# Side-chain swaps in a helical binder for LptA

A phenylalanine on a β-strand offers its ring to the binder at this site on LptA, a periplasmic lipopolysaccharide transport protein, here from a Campylobacterota bacterium. Small and aliphatic side chains lie nearby, along with several charged ones. The 93-residue minibinder meets this surface with two helices.

Target sequence: MQLLLLLILPFGLCAEKVEVTSKNFYAKDSENQAHFIDDVLVKQGKSWIHSDRLIVYFDENNETIQYDAIGNATFEIFKEQSHYKGKAQKVTHFPRTAEYLFAGDAVINDVTKDRQVKGNTIVIESVTGNAIVKGTSKKPIKFIFDTEKKK

Starting binder sequence: SEKEEKKRLMEKIIDLFEKMMDLEEKIARLFEELASSDSSSSEEKAAIEKEIARLMKEYMALHDQMEELMEMLRKVSKEEENDLNALFEDEDQ

Folding the sequences together gives this model.
């Protein structure tokens, strides 16, 4: 059984709804969290994330402050002039800053710049699309700077 | 330099994210303990619930720090972009 919950963003000029489907759902008001369990799909416009689990964190005003897509996450994200596709064990999104963080055998294809980044933890700088990559103690630290001159 | 400051900010963001993930794991284990404690006293269950609430408060403080670091990163990245634009403008003149 699929559960569809529609989340409407109350601020800014963003008119696109965040839609979530999953097999199970529970919320803990005392923890300011909503949990979506099994076969979770999050969609906003053309962007989507599929994972085993999603946790939505709220502040005291019931505004969404963080999304965690956990477990075998796959995604396609359109952000301003950038287009990313990939996978990770965890994708975290901070809606107020519009930033994404990726953890756990992360593989990110930057379709716009035709390049790939792999690592354990990846941060993508929103303005330039540059990435920093961190390994674990068992894997070397690897990071990639965009040194290409602007067109 | 701006590039060195940006690298430091990104490393701090990664380190903080890892701390948040460690805390999430602790909280998840406590939720599992609470769910499996059918034989536990109400005092034991209340203690677990209190610890979860305390850790969640700590987690939200880390979230606030993360937003601050991301905002600093955005500012440094804007400064880097402006410097590049100024460089190209000088070459054209």

All structures and binding effects here come from computation, and none has been measured. Each variant is made from and compared with the template, the best design so far. Swaps are always in the binder.

## 1. Positions 10 and 17

With tyrosine in place of Met10 and isoleucine in place of Phe17, predicted affinity falls sharply. In the template's first helix, Met10 rests on target Ile132, and the Phe17 ring covers target Thr92, Leu101 and Thr121. The variant cannot be placed reliably on LptA. Isoleucine may cover that patch poorly, though either swap could be responsible.

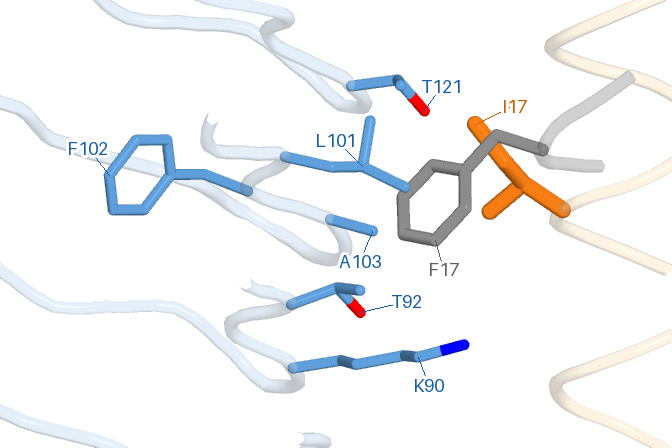
Isoleucine (orange) in place of Phe17 (gray), with target residues in blue, including Thr92, Leu101 and Thr121. Only one of the repeated predictions is pictured each time, with dashes for its possible hydrogen bonds; the text goes by what most predictions agree on, which may be fewer bonds.

## 2. Positions 17 and 77

Threonine in place of Phe17, with tyrosine in place of Ser77, is expected to give a much weaker binder. Threonine is too small to span the ring's patch, while tyrosine adds bulk where the second helix only grazes target Glu125. No dependable binding mode emerges to distinguish these explanations.

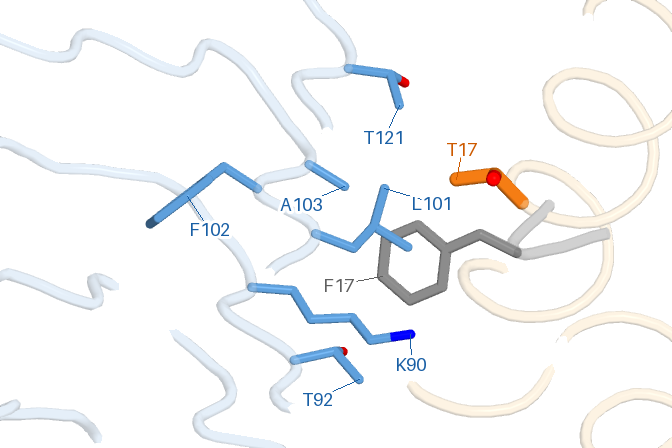
Threonine in place of Phe17, with target Thr92, Leu101 and Thr121.

## 3. Positions 17 and 56

This variant has methionine in place of Phe17 and arginine in place of Met56, and predicted affinity drops steeply. Its position on the target is uncertain. Methionine keeps position 17 hydrophobic but lacks a rigid, flat face, and arginine brings charge to where Met56 leans on target Tyr57. Both could cost packing.

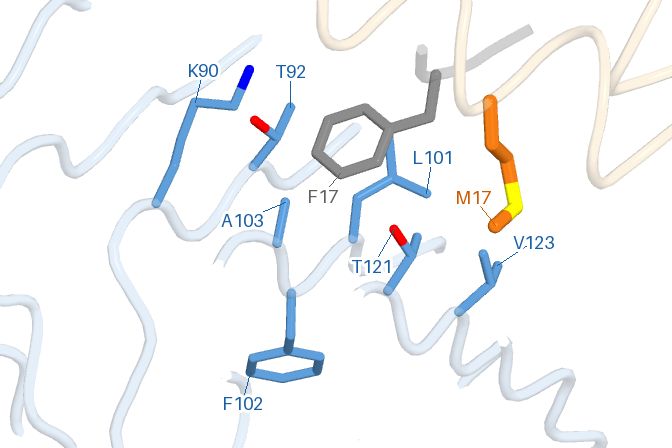
Methionine in place of Phe17, with target Thr92, Leu101, Thr121 and Val123.

## 4. Positions 24 and 77

Aspartate in place of Glu24 and leucine in place of Ser77 lower predicted affinity. The template's Glu24 forms a salt bridge with target Lys90, despite the like charge of target Asp68 nearby. The shorter aspartate might reach the lysine less easily, but the variant's placement is unresolved, and leucine beside target Glu125 may also contribute.

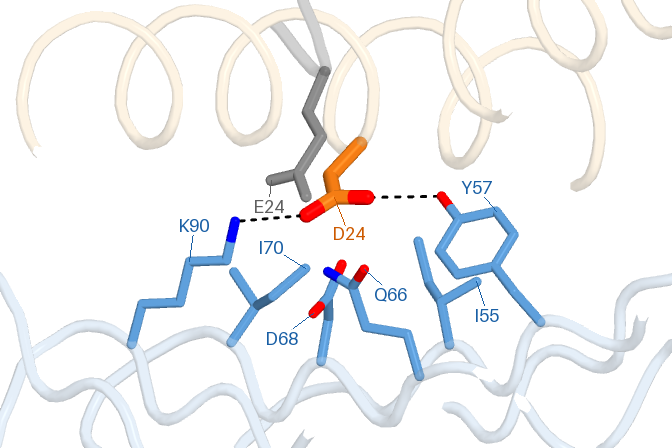
Aspartate in place of Glu24, with target Asp68 and Lys90.

## 5. Positions 21 and 67

Given glutamate in place of Met21 and asparagine in place of Glu67, the design is expected to be a far weaker binder. Met21 lies against target Lys90 and Ala103, and Glu67 pairs with target Arg96. The swaps put charge into a packing position and remove it from a salt bridge. Either may explain why the modelled complex becomes unreliable.

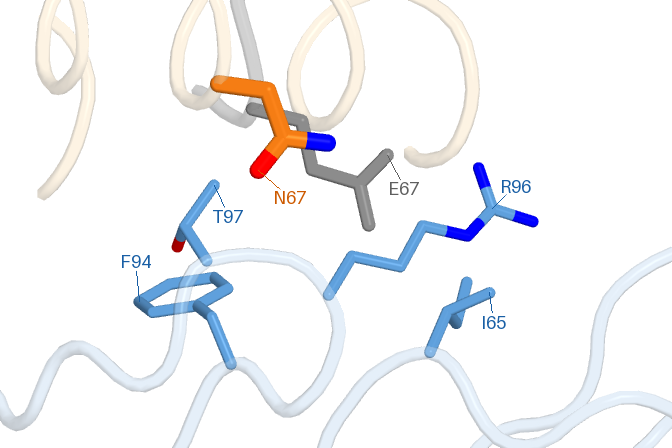
Asparagine in place of Glu67, with target Phe94, Arg96 and Thr97.

## 6. Positions 66 and 80

Predicted affinity falls a long way with tyrosine in place of Met66 and methionine in place of Glu80. The template's Met66 nestles against target Phe94, whereas Glu80 has no lasting contact. A stiff ring may fit beside Phe94 less well than a flexible chain, though there is no trustworthy arrangement in which to check this.

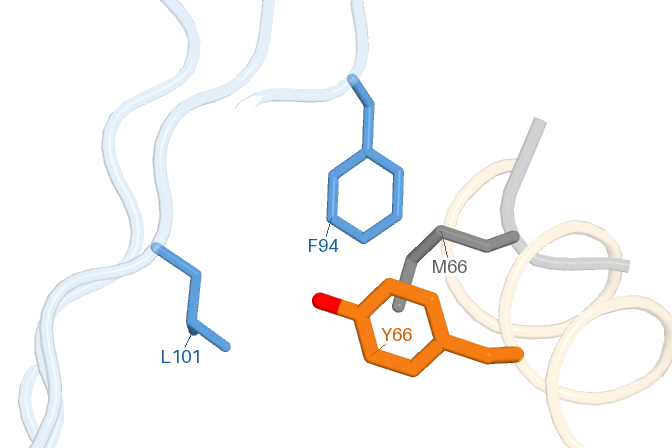
Tyrosine in place of Met66, with target Phe94 and Leu101.

## 7. Positions 11 and 24

Valine in place of Glu11 and tyrosine in place of Glu24 make for a much weaker predicted binder. Glu11 has no regular partner, but Glu24 holds the salt bridge to target Lys90, which tyrosine cannot form. Valine also suits helices less well than glutamate. How the variant would sit is unclear.

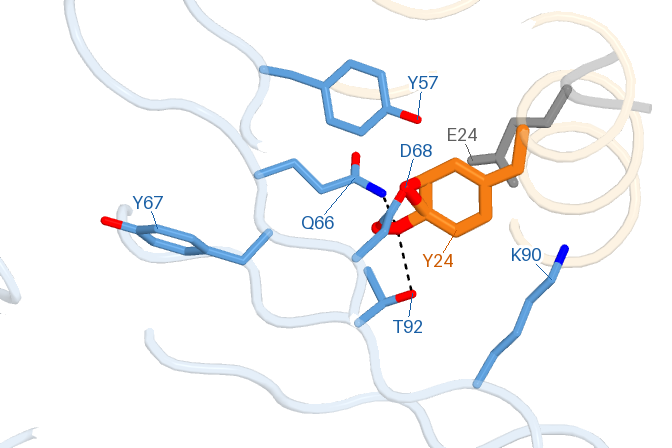
Tyrosine in place of Glu24, with target Tyr57, Asp68 and Lys90.

## 8. Positions 53 and 74

Here tryptophan in place of Ala53 accompanies serine in place of Arg74, and predicted affinity plunges. Arg74 hydrogen-bonds to the backbone of target Thr97 and touches target Val127, a reach serine probably cannot match. Ala53 makes no steady contact, yet tryptophan could crowd its surroundings. The variant finds no convincing position on LptA.

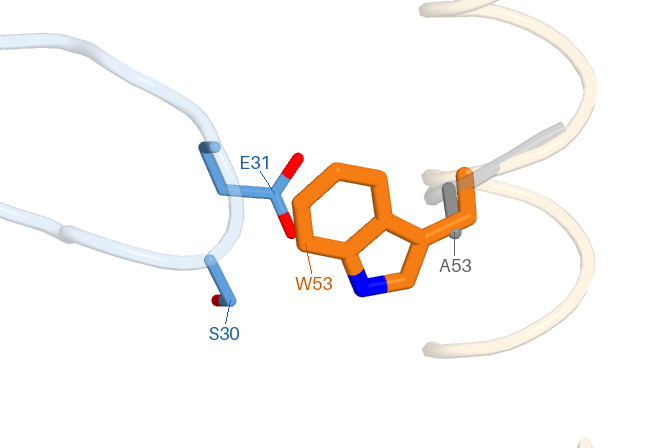
Tryptophan in place of Ala53, laid onto the template's pose, with target Ser30 and Glu31.

## 9. Positions 24 and 67

With glutamine in place of Glu24 and aspartate in place of Glu67, the variant is expected to be a weaker binder. Glutamine removes the charge that repels target Asp68 but also attracts target Lys90. Aspartate shortens the partner of target Arg96. Weakened ion pairing is a plausible cause, although the binding geometry remains in doubt.

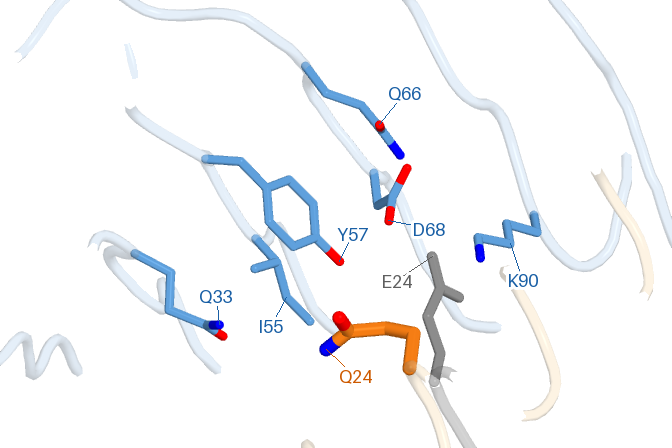
Glutamine in place of Glu24, with target Gln66, Asp68 and Lys90.

## 10. Positions 10 and 81

Isoleucine in place of Met10 and tyrosine in place of Glu81 send predicted affinity far down. Met10 contacts target Ile132, while Glu81 just brushes target Val127. The shorter, branched isoleucine may lack methionine's reach, or tyrosine may crowd the target's loop. With no credible placement, the cause stays open.

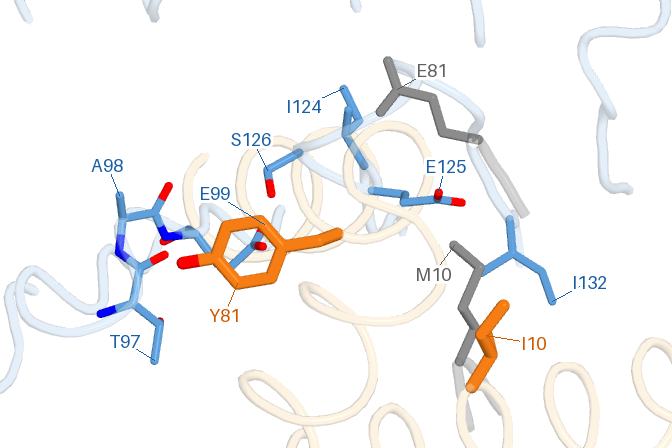
Isoleucine in place of Met10 and tyrosine in place of Glu81, laid onto the template's pose, with target Thr97, Glu125 and Ile132.

## 11. Positions 63 and 70

With glutamine in place of His63 and leucine in place of Met70, predicted affinity rises. His63 lies against target Ile65, Gln66 and Phe94, whereas Gln63 hydrogen-bonds to Gln66. Leu70 keeps methionine's contacts with target Phe94, Thr97 and Glu99 but gives up Leu101.

The binder also shifts: its Glu18 gains a hydrogen bond to target Thr121, and its Met60 leaves target Ile65. The new seating and hydrogen bonds may outweigh the lost packing, but neither swap can be credited alone. This variant becomes the template.

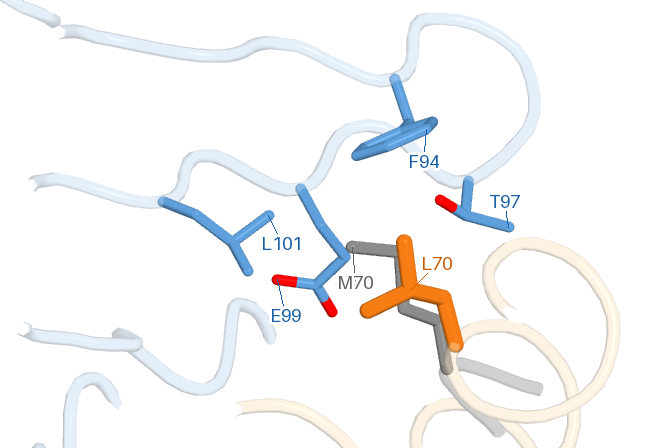
Leucine in place of Met70, with target Phe94, Thr97, Glu99 and Leu101.

## 12. Positions 17 and 71

Glutamine in place of Phe17, with aspartate in place of Glu71, is expected to yield a far weaker binder. In this template, Phe17 reaches target Ala103 as well as Thr92, Leu101 and Thr121, while Glu71 only skims target Thr97. Losing the ring seems the likelier cause, though the variant cannot be positioned with any certainty.

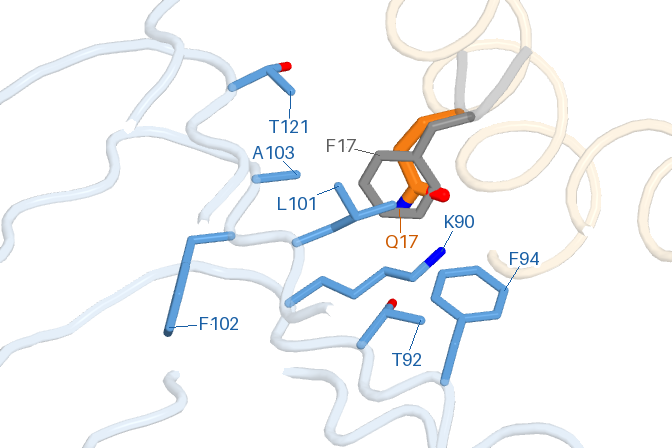
Glutamine in place of Phe17, with target Thr92, Leu101, Ala103 and Thr121.

## 13. Positions 2 and 17

Leucine in place of Glu2 and tyrosine in place of Phe17 raise predicted affinity. Position 2 has no stable contact before or after. Tyr17 preserves the ring's packing and adds a hydrogen bond to target Thr92, while binder Met10 gains contact with target Val123. A ring with a hydroxyl plausibly suits this partly polar patch, although tyrosine is not tested alone. Both swaps enter the template.

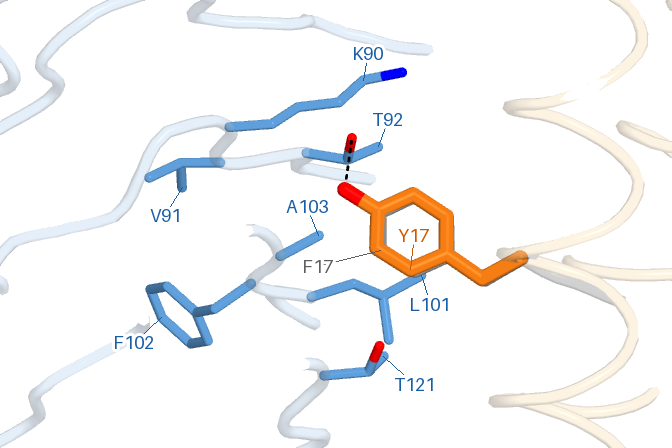
Tyrosine in place of Phe17, with target Thr92, Leu101, Ala103 and Thr121.

## 14. Positions 60 and 71

Carrying arginine in place of Met60 and threonine in place of Glu71, this variant is expected to be a stronger binder. Met60 has no steady partner in the template, and arginine only grazes the target's Glu60. Thr71, like the glutamate, skims target Thr97. Elsewhere, binder Lys6 gains a hydrogen bond to target Thr128. Charge attraction may help, but the contacts offer little explanation. The variant takes over as template.

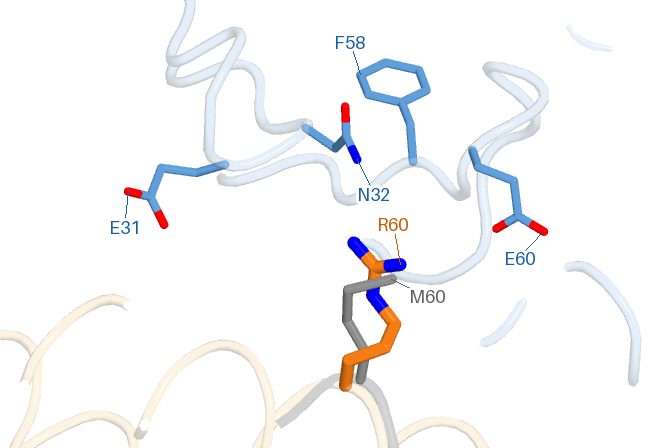
Arginine in place of Met60, with target Glu31, Phe58 and Glu60.

## 15. Positions 3 and 6

Glutamine in place of Lys3 and serine in place of Lys6 leave predicted affinity about level. Position 3 stays out of steady contact. Ser6 loses the lysine's salt bridge to target Glu125 and hydrogen bond to target Thr128, while binder Lys78 comes to rest on target Val127. The lost bonds may be worth little, or may be offset. The template stays.

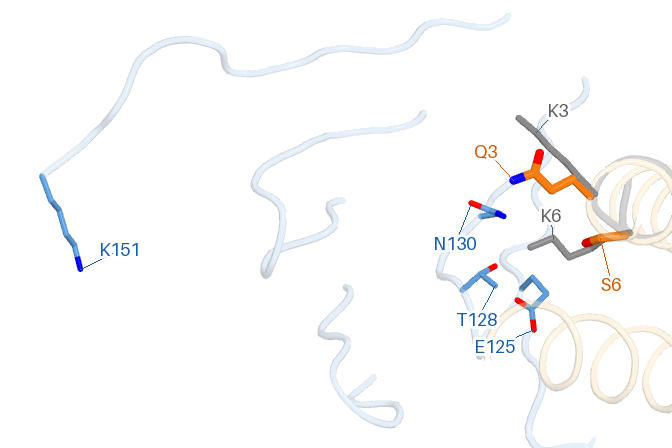
Serine in place of Lys6 and glutamine in place of Lys3, with target Glu125, Thr128 and Asn130.

## 16. Positions 24 and 81

Predicted affinity falls with phenylalanine in place of Glu24 and lysine in place of Glu81. Phe24 trades the salt bridge with target Lys90 for packing against target Ile55 and Ile70. Lys81 only brushes target Val127, where the glutamate rests firmly.

Binder Phe31, Arg60 and Gln63 gain contacts with target Lys28, the Phe58 backbone and Gln66, respectively. Meanwhile, binder Lys6, Met10 and Ile13 lose target Thr128, Ala131 and Leu101. The gains apparently fail to repay the losses, and the template is kept.

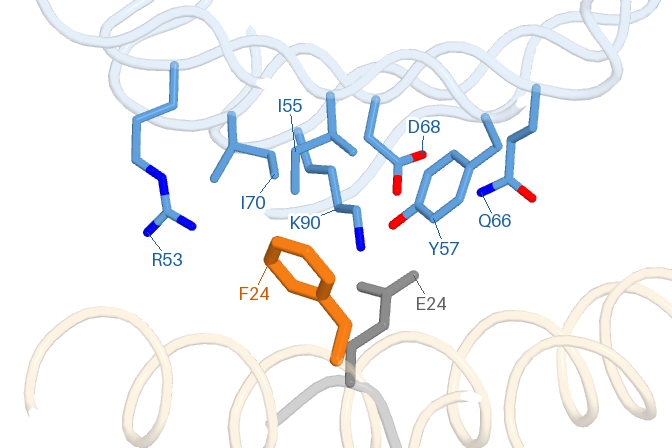
Phenylalanine in place of Glu24, with target Ile55, Asp68, Ile70 and Lys90.

## The resulting design

Variant 14 is the best overall, carrying Leu2, Tyr17, Arg60, Gln63, Leu70 and Thr71. It is expected to be a far stronger binder than the starting design, and its interface is modelled with confidence.

Final binder sequence: SLKEEKKRLMEKIIDLYEKMMDLEEKIARLFEELASSDSSSSEEKAAIEKEIARLMKEYRALQDQMEELLTMLRKVSKEEENDLNALFEDEDQ

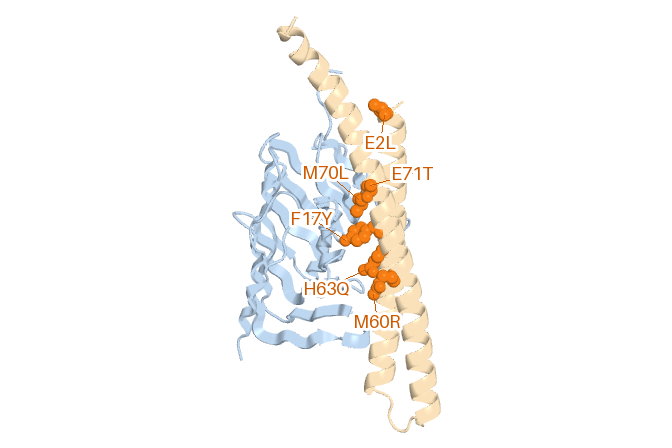
The final complex, with the target pale blue, the binder pale orange and side chains that differ from the start as orange spheres.

## What LptA wants from a binder

On the first helix, the predictions favor an aromatic ring at position 17, preferably tyrosine, which covers target Leu101, Ala103 and Thr121 and hydrogen-bonds to Thr92. Binder Met10, Ile13, Ile14 and Met21 extend this hydrophobic face. On the second helix, they favor aliphatic side chains, Met66 and Leu70, against target Phe94, with binder Tyr59 and Gln63 hydrogen-bonding to target Gln66.

Around this core, the favored design pairs its acids with target bases: Asp15 and Glu18 with Lys134, Glu24 with Lys90, and Glu67 with Arg96. Binder Arg74 reaches the backbone of target Thr97, while the bonds made by binder Lys6 appear dispensable.

The predictions argue against a non-aromatic residue at 17, replacing Met10 or Glu24, shortening or neutralizing Glu67, and adding bulk at 53, 66 or 77. Every swap comes paired with another, so the most repeated patterns, at binder positions 17 and 24, deserve the most weight.